# Shaping a minibinder for a cyclic nucleotide-binding domain

The target is a cyclic nucleotide-binding domain-containing protein from Hyphomicrobiales.

Target sequence: MTLNDDIAALSAARLFEDLSTEQLRLLAFGAERLRFAAGRTLFRQDERADCGFIVDVGAIALIRHTDRGEQRVMTAGPGMVLGQLALITETNWMTSARTETDSEVLRISRSLFRRMLAEYPQTAMAIHAQLAGDLKRLLKDIERVERGFRDAPGL

Starting binder sequence: MEEAKEILKEAKELAKEILEKFKEDPDIWDEDSSPEESLDEYGKGFQEALYLLQEKLIEEIAAAEEEEE

This is the structural model for those sequences.
Amino acid sequence: MTLNDDIAALSAARLFEDLSTEQLRLLAFGAERLRFAAGRTLFRQDERADCGFIVDVGAIALIRHTDRGEQRVMTAGPGMVLGQLALITETNWMTSARTETDSEVLRISRSLFRRMLAEYPQTAMAIHAQLAGDLKRLLKDIERVERGFRDAPGL
Amino acid sequence: MEEAKEILKEAKELAKEILEKFKEDPDIWDEDSSPEESLDEYGKGFQEALYLLQEKLIEEIAAAEEEEE
Repeated sequence: MTLNDDIAALSAARLFEDLSTEQLRLLAFGAERLRFAAGRTLFRQDERADCGFIVDVGAIALIRHTDRGEQRVMTAGPGMVLGQLALITETNWMTSARTETDSEVLRISRSLFRRMLAEYPQTAMAIHAQLAGDLKRLLKDIERVERGFRDAPGL
Repeated sequence: MEEAKEILKEAKELAKEILEKFKEDPDIWDEDSSPEESLDEYGKGFQEALYLLQEKLIEEIAAAEEEEE
């Protein structure tokens, strides 16, 4: 039952939508389910990120710390992946994460994810295509922001 | 401001370079690299583009908004 709950949580995340049941079981077996009371910190900005978190239950605020104070970037809910790039490559957390409600997440280490990719090369290629699609969307978002600068200054 | 426009231009050019270097077709990946190693290199480039956008652009946009008061 707990393993099936973990598989269900993983399958809800878009990053894992192309994974087979066997691959989801591999990740779920190696994953760690963590439970946090509201107001807890999952990770801190600029610290090394060597895992990703899949939100199963609750709401988690992503917060950027600037010279002007804390700035809420977004709130993550069930099905969202925190640290998607950290599963693939070495990186640092770009935000801090703090729970707003009692929350449950699955932690997947980068080493676990990379072992799965090494065993399933076609899955690695599918994830590359998904990441390339995300980068294309990022490029379109950059272009939209550029146009916004031209259209917004009058306000 | 001109600084914000330059940062956006740099982020855009980097994103285009990453997409061009690592085309979606797996057959073009480095033949000396496994698929997961090639994905790792793509991830590093994507992270750099995202970092450039977030670190510099957010600061420049915030500064520009304060000057418009």

All structures here are computed, so read every effect on binding as a prediction, not a measurement.

## The long third helix

What happens when the binder takes P35I, I58A and A62I? It scores below the starting sequence, our first working design. In the third helix, P35 rests against the target's P121, while I58 and A62 only graze the target. The variant cannot be placed reliably, and no single swap can be blamed.

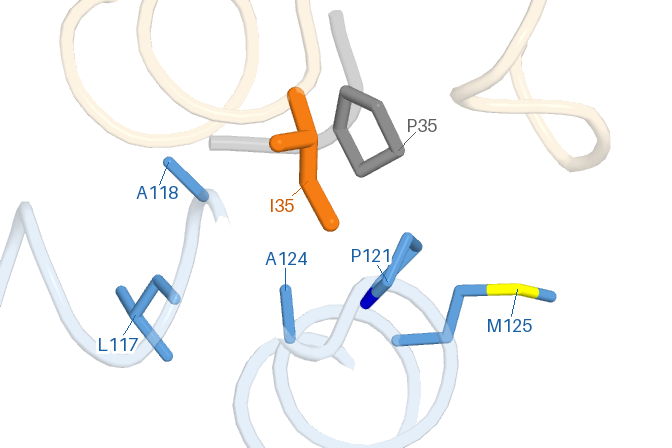
P35I beside the target's L117, A118, P121, A124 and M125, with the old side chain gray, the new one orange and target residues blue. Each close-up shows one of several predicted models, with close polar atoms joined by dashes; the text goes by what most predictions agree on, which may be fewer bonds.

How does Y51D fare on the same helix? It also scores below the working design. The binder's Y51 lies against the target's M94, and the variant has no dependable pose. A short, charged aspartate may cover methionine poorly, though this inference applies only to the present sequence.

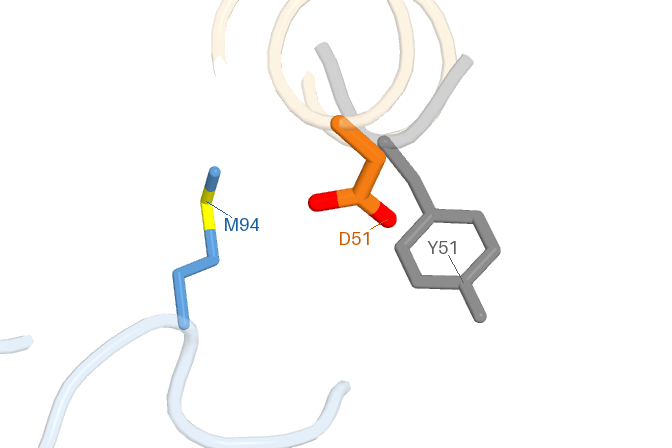
Y51D near the target's M94.

What about Q54Y, a turn further along? The working design scores above it and stays. The binder's Q54 only brushes the target's R64 and M94. A rigid aromatic ring may be hard to accommodate there, but the variant's placement is too uncertain to show a clash.

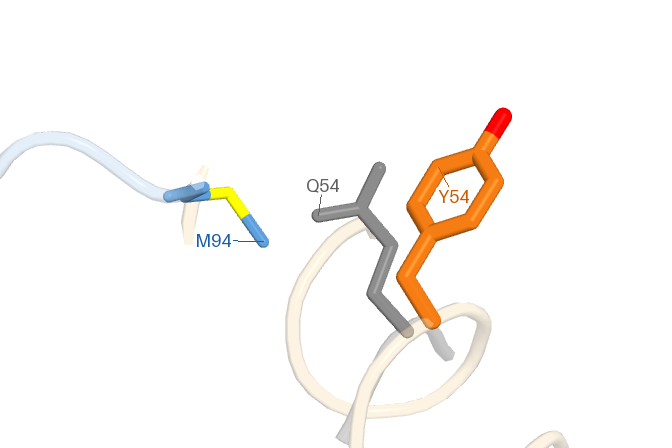
Q54Y near the target's M94.

## The first two helices and their surroundings

What do K5R, L8F and D40P do together? This round scores below the working design. In the binder's first helix, K5 has no steady partner, while L8 nestles among the target's I142, V145, E146 and F149. In the third, D40 hydrogen-bonds to target T89 and forms a salt bridge with R114. No clear pose emerges; phenylalanine could crowd its site, or proline could distort the helix.

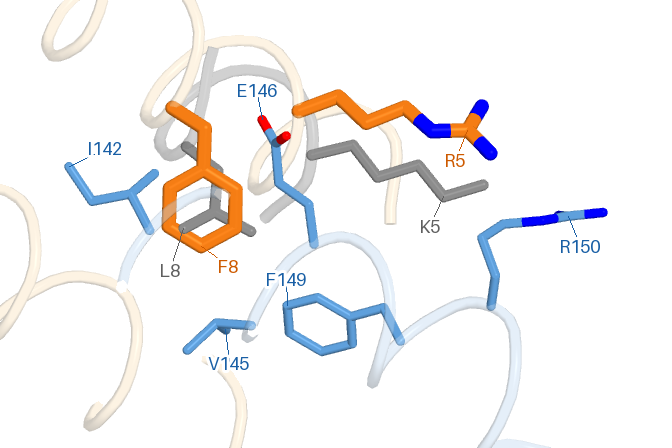
L8F and K5R, overlaid on the earlier design's pose, with the target's I142, V145, E146, F149 and R150.

Where do K12H, A15W and P26I leave the binder? They score below the working design, with the binding position unresolved. The binder's K12 touches target L139 and pairs with E146, A15 sits against L135, and P26 meets M125 from the second helix. Histidine probably weakens the charge pair, and tryptophan needs far more room than alanine, but neither effect is isolated.

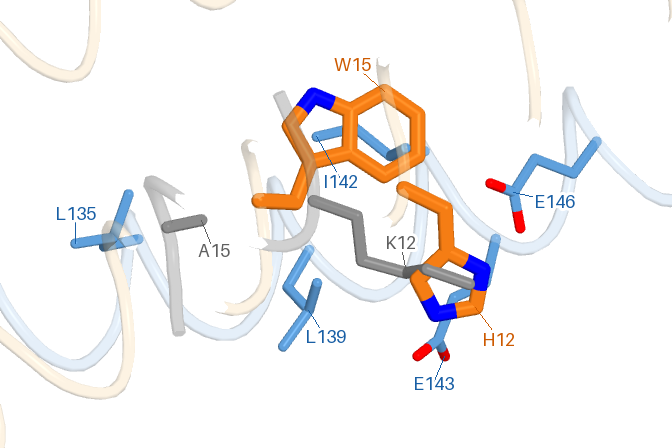
K12H and A15W, overlaid on the earlier design's pose, with the target's L135, L139, I142, E143 and E146.

How does K12R do alone? It scores below the working design. Arginine keeps the positive charge that lysine offers the target's E146, yet the model finds no convincing placement. The contacts do not explain the drop.

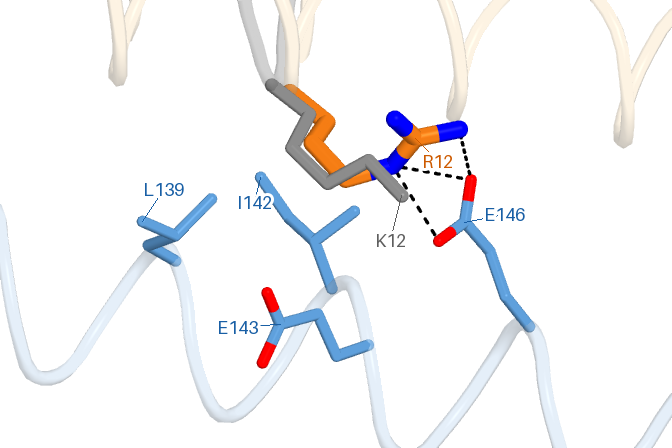
K12R beside the target's L139, I142, E143 and E146.

And P26K by itself? This swap, too, scores below the working design and leaves the pose uncertain. Proline gives the binder's second helix a rigid, nonpolar contact with target M125. A flexible, charged lysine may lose both the contact and the local backbone shape.

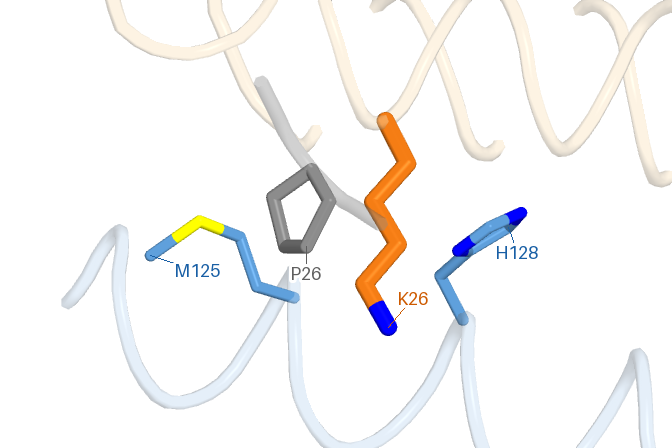
P26K, overlaid on the earlier design's pose, with the target's M125 and H128.

## The central hydrophobic face and its edges

What comes of E36Q, F46L and E55I? The trio scores below the working design, without a trustworthy pose. In the binder's third helix, E36 touches target A118, E55 skims R64, and F46 sits among L85, L131, D134, L135 and L138. Leucine may fill that broad site less well than a ring, though the other swaps could contribute.

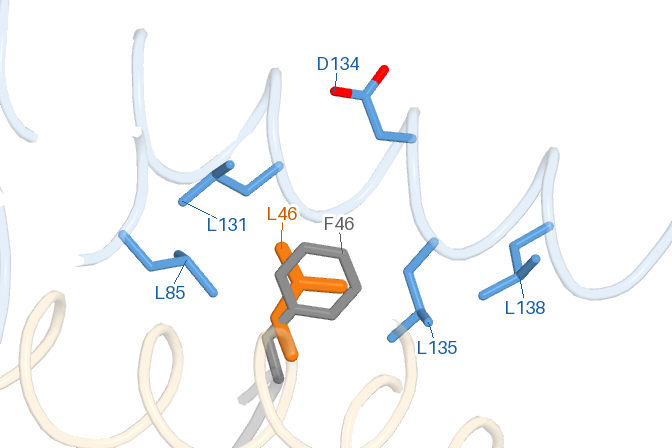
F46L among the target's L85, L131, D134, L135 and L138.

How about I18M, L50K and A62V? Again the variant scores below the working design and cannot be docked with confidence. The binder's I18 leans on target L135, L50 covers M94, and A62 is peripheral. A charge against methionine is a plausible cost, but this round cannot separate it from the rest.

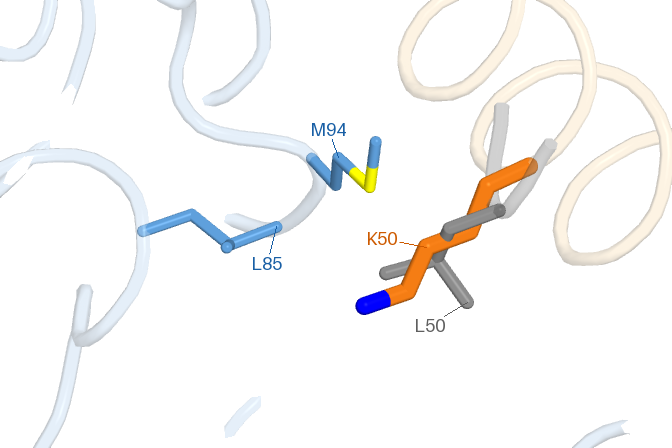
L50K, overlaid on the earlier design's pose, with the target's L85 and M94.

What does Y42R do at the heart of the interface? It scores below the working design, which is still the starting sequence. The binder's Y42 lies across the target's H128, L131, A132 and L135. Arginine gives no settled pose, probably because this mostly nonpolar patch suits a ring better than a charge.

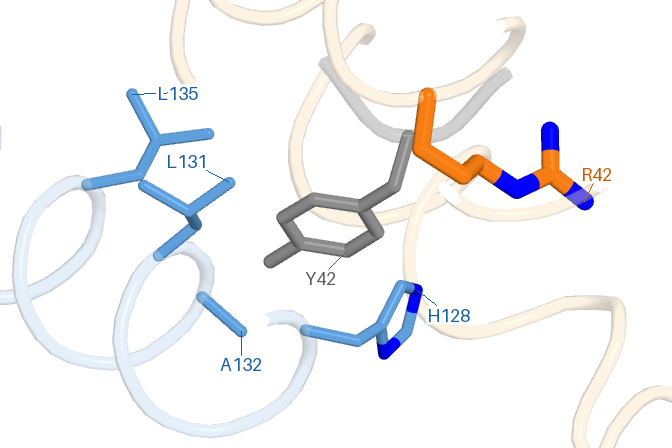
Y42R among the target's H128, L131, A132 and L135.

What follows from E36M, Y42F and E67A? Together they score above the working design and replace it. The binder's M36 reaches target R114 and L117, where glutamate touched A118. F42 keeps L131, A132 and L135 but loses H128, and position 67 has no steady partner before or after. The binder's F46 also slips off L131. A more hydrophobic face may help, although the credit belongs to the group.

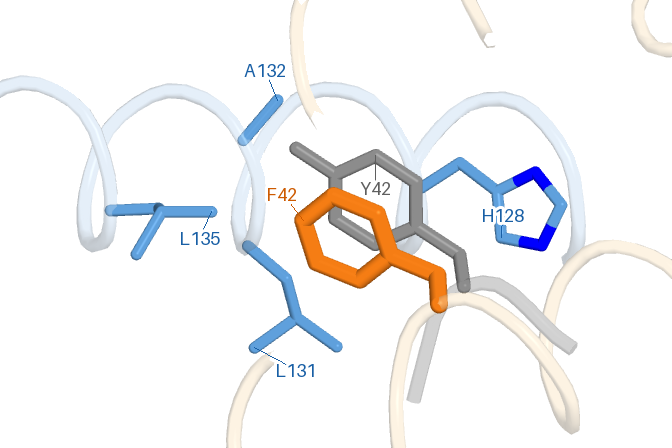
Y42F among the target's H128, L131, A132 and L135.

How does this new design respond to L53K? The swap scores far below it and is dropped. The binder's L53 presses against the target's L138 and I142, and with lysine the model no longer settles on a complex. The likely cause is a charge forced between hydrophobic side chains, away from water.

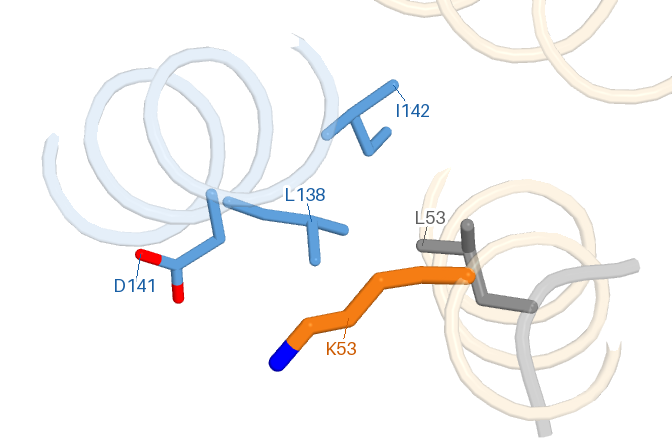
L53K beside the target's L138, D141 and I142.

## Along the rim

What does E59D change, late in the third helix? It scores about level with the working design and is not kept. The binder's E59 only grazes target T66, whereas D59 forms a salt bridge with R64. Water competes for exposed charges, which may be why the new pair brings no clear gain.

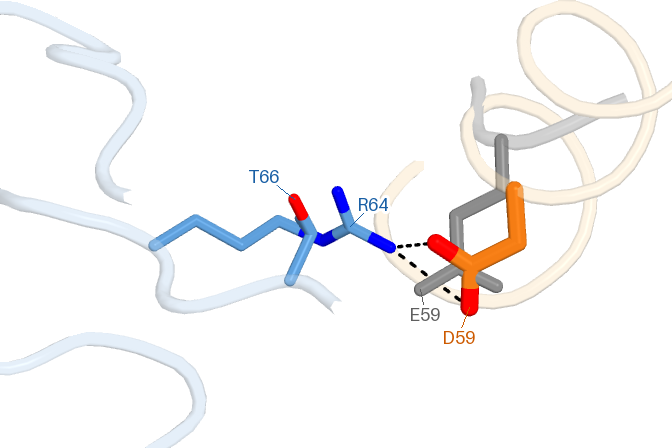
E59D near the target's R64 and T66.

And P35R, near the start of that helix? It scores above the working design and is carried forward. In the working design, proline just skims target P121 and A124; arginine rests against both and hydrogen-bonds to the backbone of A118. The binder's M36 gains A118 too, while L39 loses I88. Arginine's long reach probably helps at this edge.

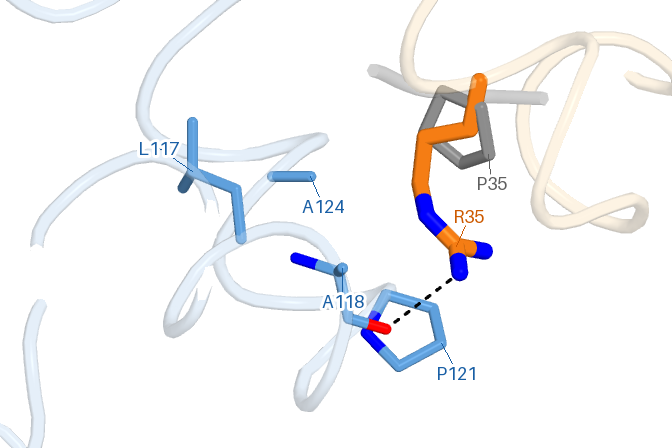
P35R beside the target's L117, A118, P121 and A124.

What happens with Q54N and I58M? The pair scores much the same as the working design, which stays. The binder's N54 still touches target M94 but lacks the hydrogen bond that Q54's backbone makes to R64. M58 lies against R64 as isoleucine does. This edge seems to tolerate modest changes.

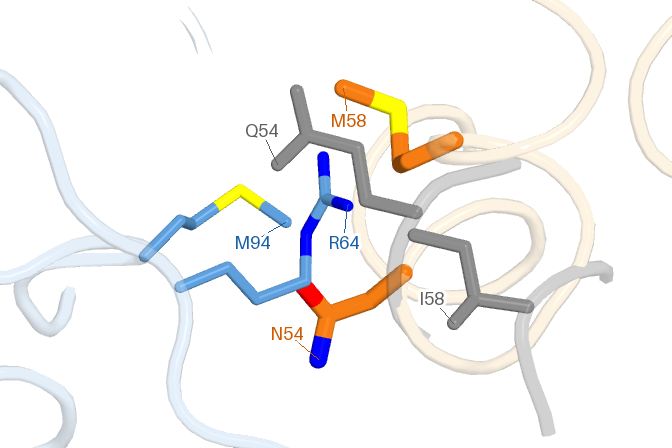
Q54N and I58M near the target's R64 and M94.

## Across the binding face

How do F46Y and Y51D fare as a pair? They score above the working design, and both are kept. The binder's Y46 holds phenylalanine's contacts with target L85, D134 and L135 and adds L131, while I18 loses L135. Position 51 now only brushes M94, as either tyrosine or aspartate. Y51D alone lowered the starting design's score, so it may cost less here or be offset by Y46.

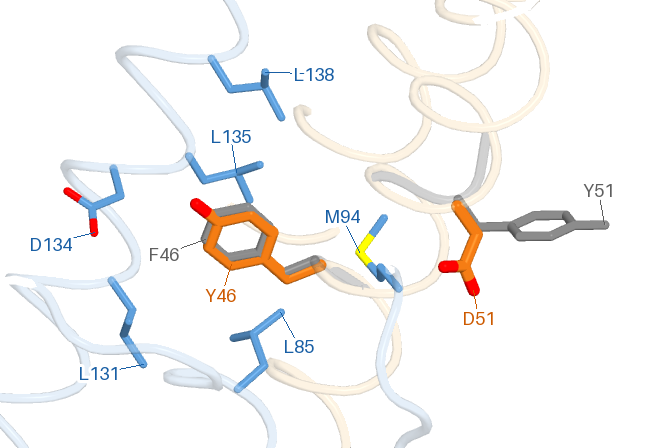
F46Y and Y51D with the target's L85, M94, L131, D134, L135 and L138.

What is the effect of K9R, W29Y and D40Q? This round scores far below the working design, and none of it is retained. Binder position 9 skims target E146 either way. Y29 keeps M125 but loses tryptophan's contact with H128. Q40 keeps its backbone hydrogen bond to T89 but loses the side-chain one.

Elsewhere, the binder's R35 gives up its bond to target A118, while I18 and L39 pick up L135 and I127. The smaller ring and the weakened hold on T89 are both plausible causes.

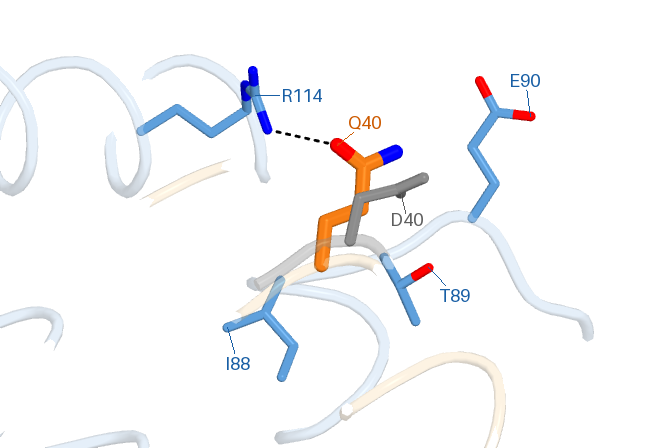
D40Q beside the target's I88, T89, E90 and R114.

What do K12R, S38A and L57A make of the binder? The combination scores above the working design and takes its place. R12 keeps target L139 and the E146 salt bridge, trading I142 for E143. Positions 38 and 57 have no steady target contact before or after, though alanine generally favors helices.

The binder's K16 now pairs with target E143, I18 regains L135, and F22's backbone hydrogen-bonds to H128; R35 loses its bond to A118. Since K12R alone scored below the starting design, its value seems to depend on the surrounding sequence.

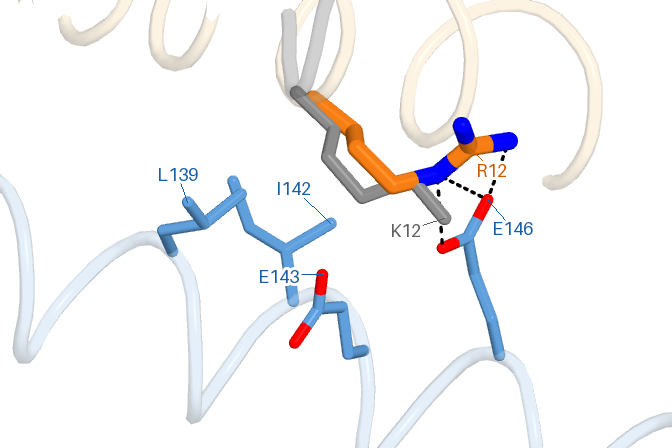
K12R beside the target's L139, I142, E143 and E146.

## What this target wants

That working design is the best overall. It carries K12R, P35R, E36M, S38A, Y42F, F46Y, Y51D, L57A and E67A, scores far above the start, and has a confidently predicted interface.

Final binder sequence: MEEAKEILKEARELAKEILEKFKEDPDIWDEDSSRMEALDEFGKGYQEALDLLQEKAIEEIAAAEEAEE

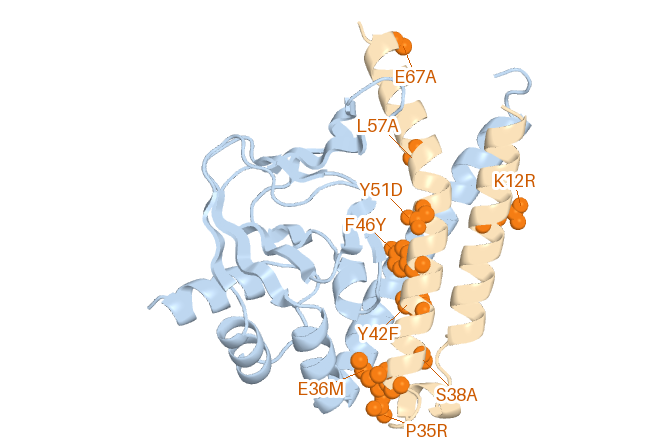
The whole final complex, with the target pale blue, the binder pale orange and side chains that differ from the start as orange spheres.

The predictions favor a hydrophobic face along the target's helical stretch from H128 to F149. Aromatic rings at binder positions 42 and 46 cover target L131 and L135, with A15, I18 and L19 alongside. The binder's L53 meets L138 and I142, L8 reaches toward F149, and L50 covers M94.

Around that core, the models favor positive side chains at binder positions 12 and 16, facing target E146 and E143, and hydrogen bonds from binder D40 and Q47 to target T89 and T91. They also favor keeping the binder's W29 against M125 and H128, with long side chains at 35 and 36 near target A118 and P121. Of the retained swaps, only P35R shows a gain by itself.

The predictions argue against positive charges at binder positions 42 and, most strongly, 53, as well as lysine at 26 and tyrosine at 54. An extra salt bridge at the rim need not improve predicted binding, and a swap that scores poorly in one sequence can belong to a better design in another.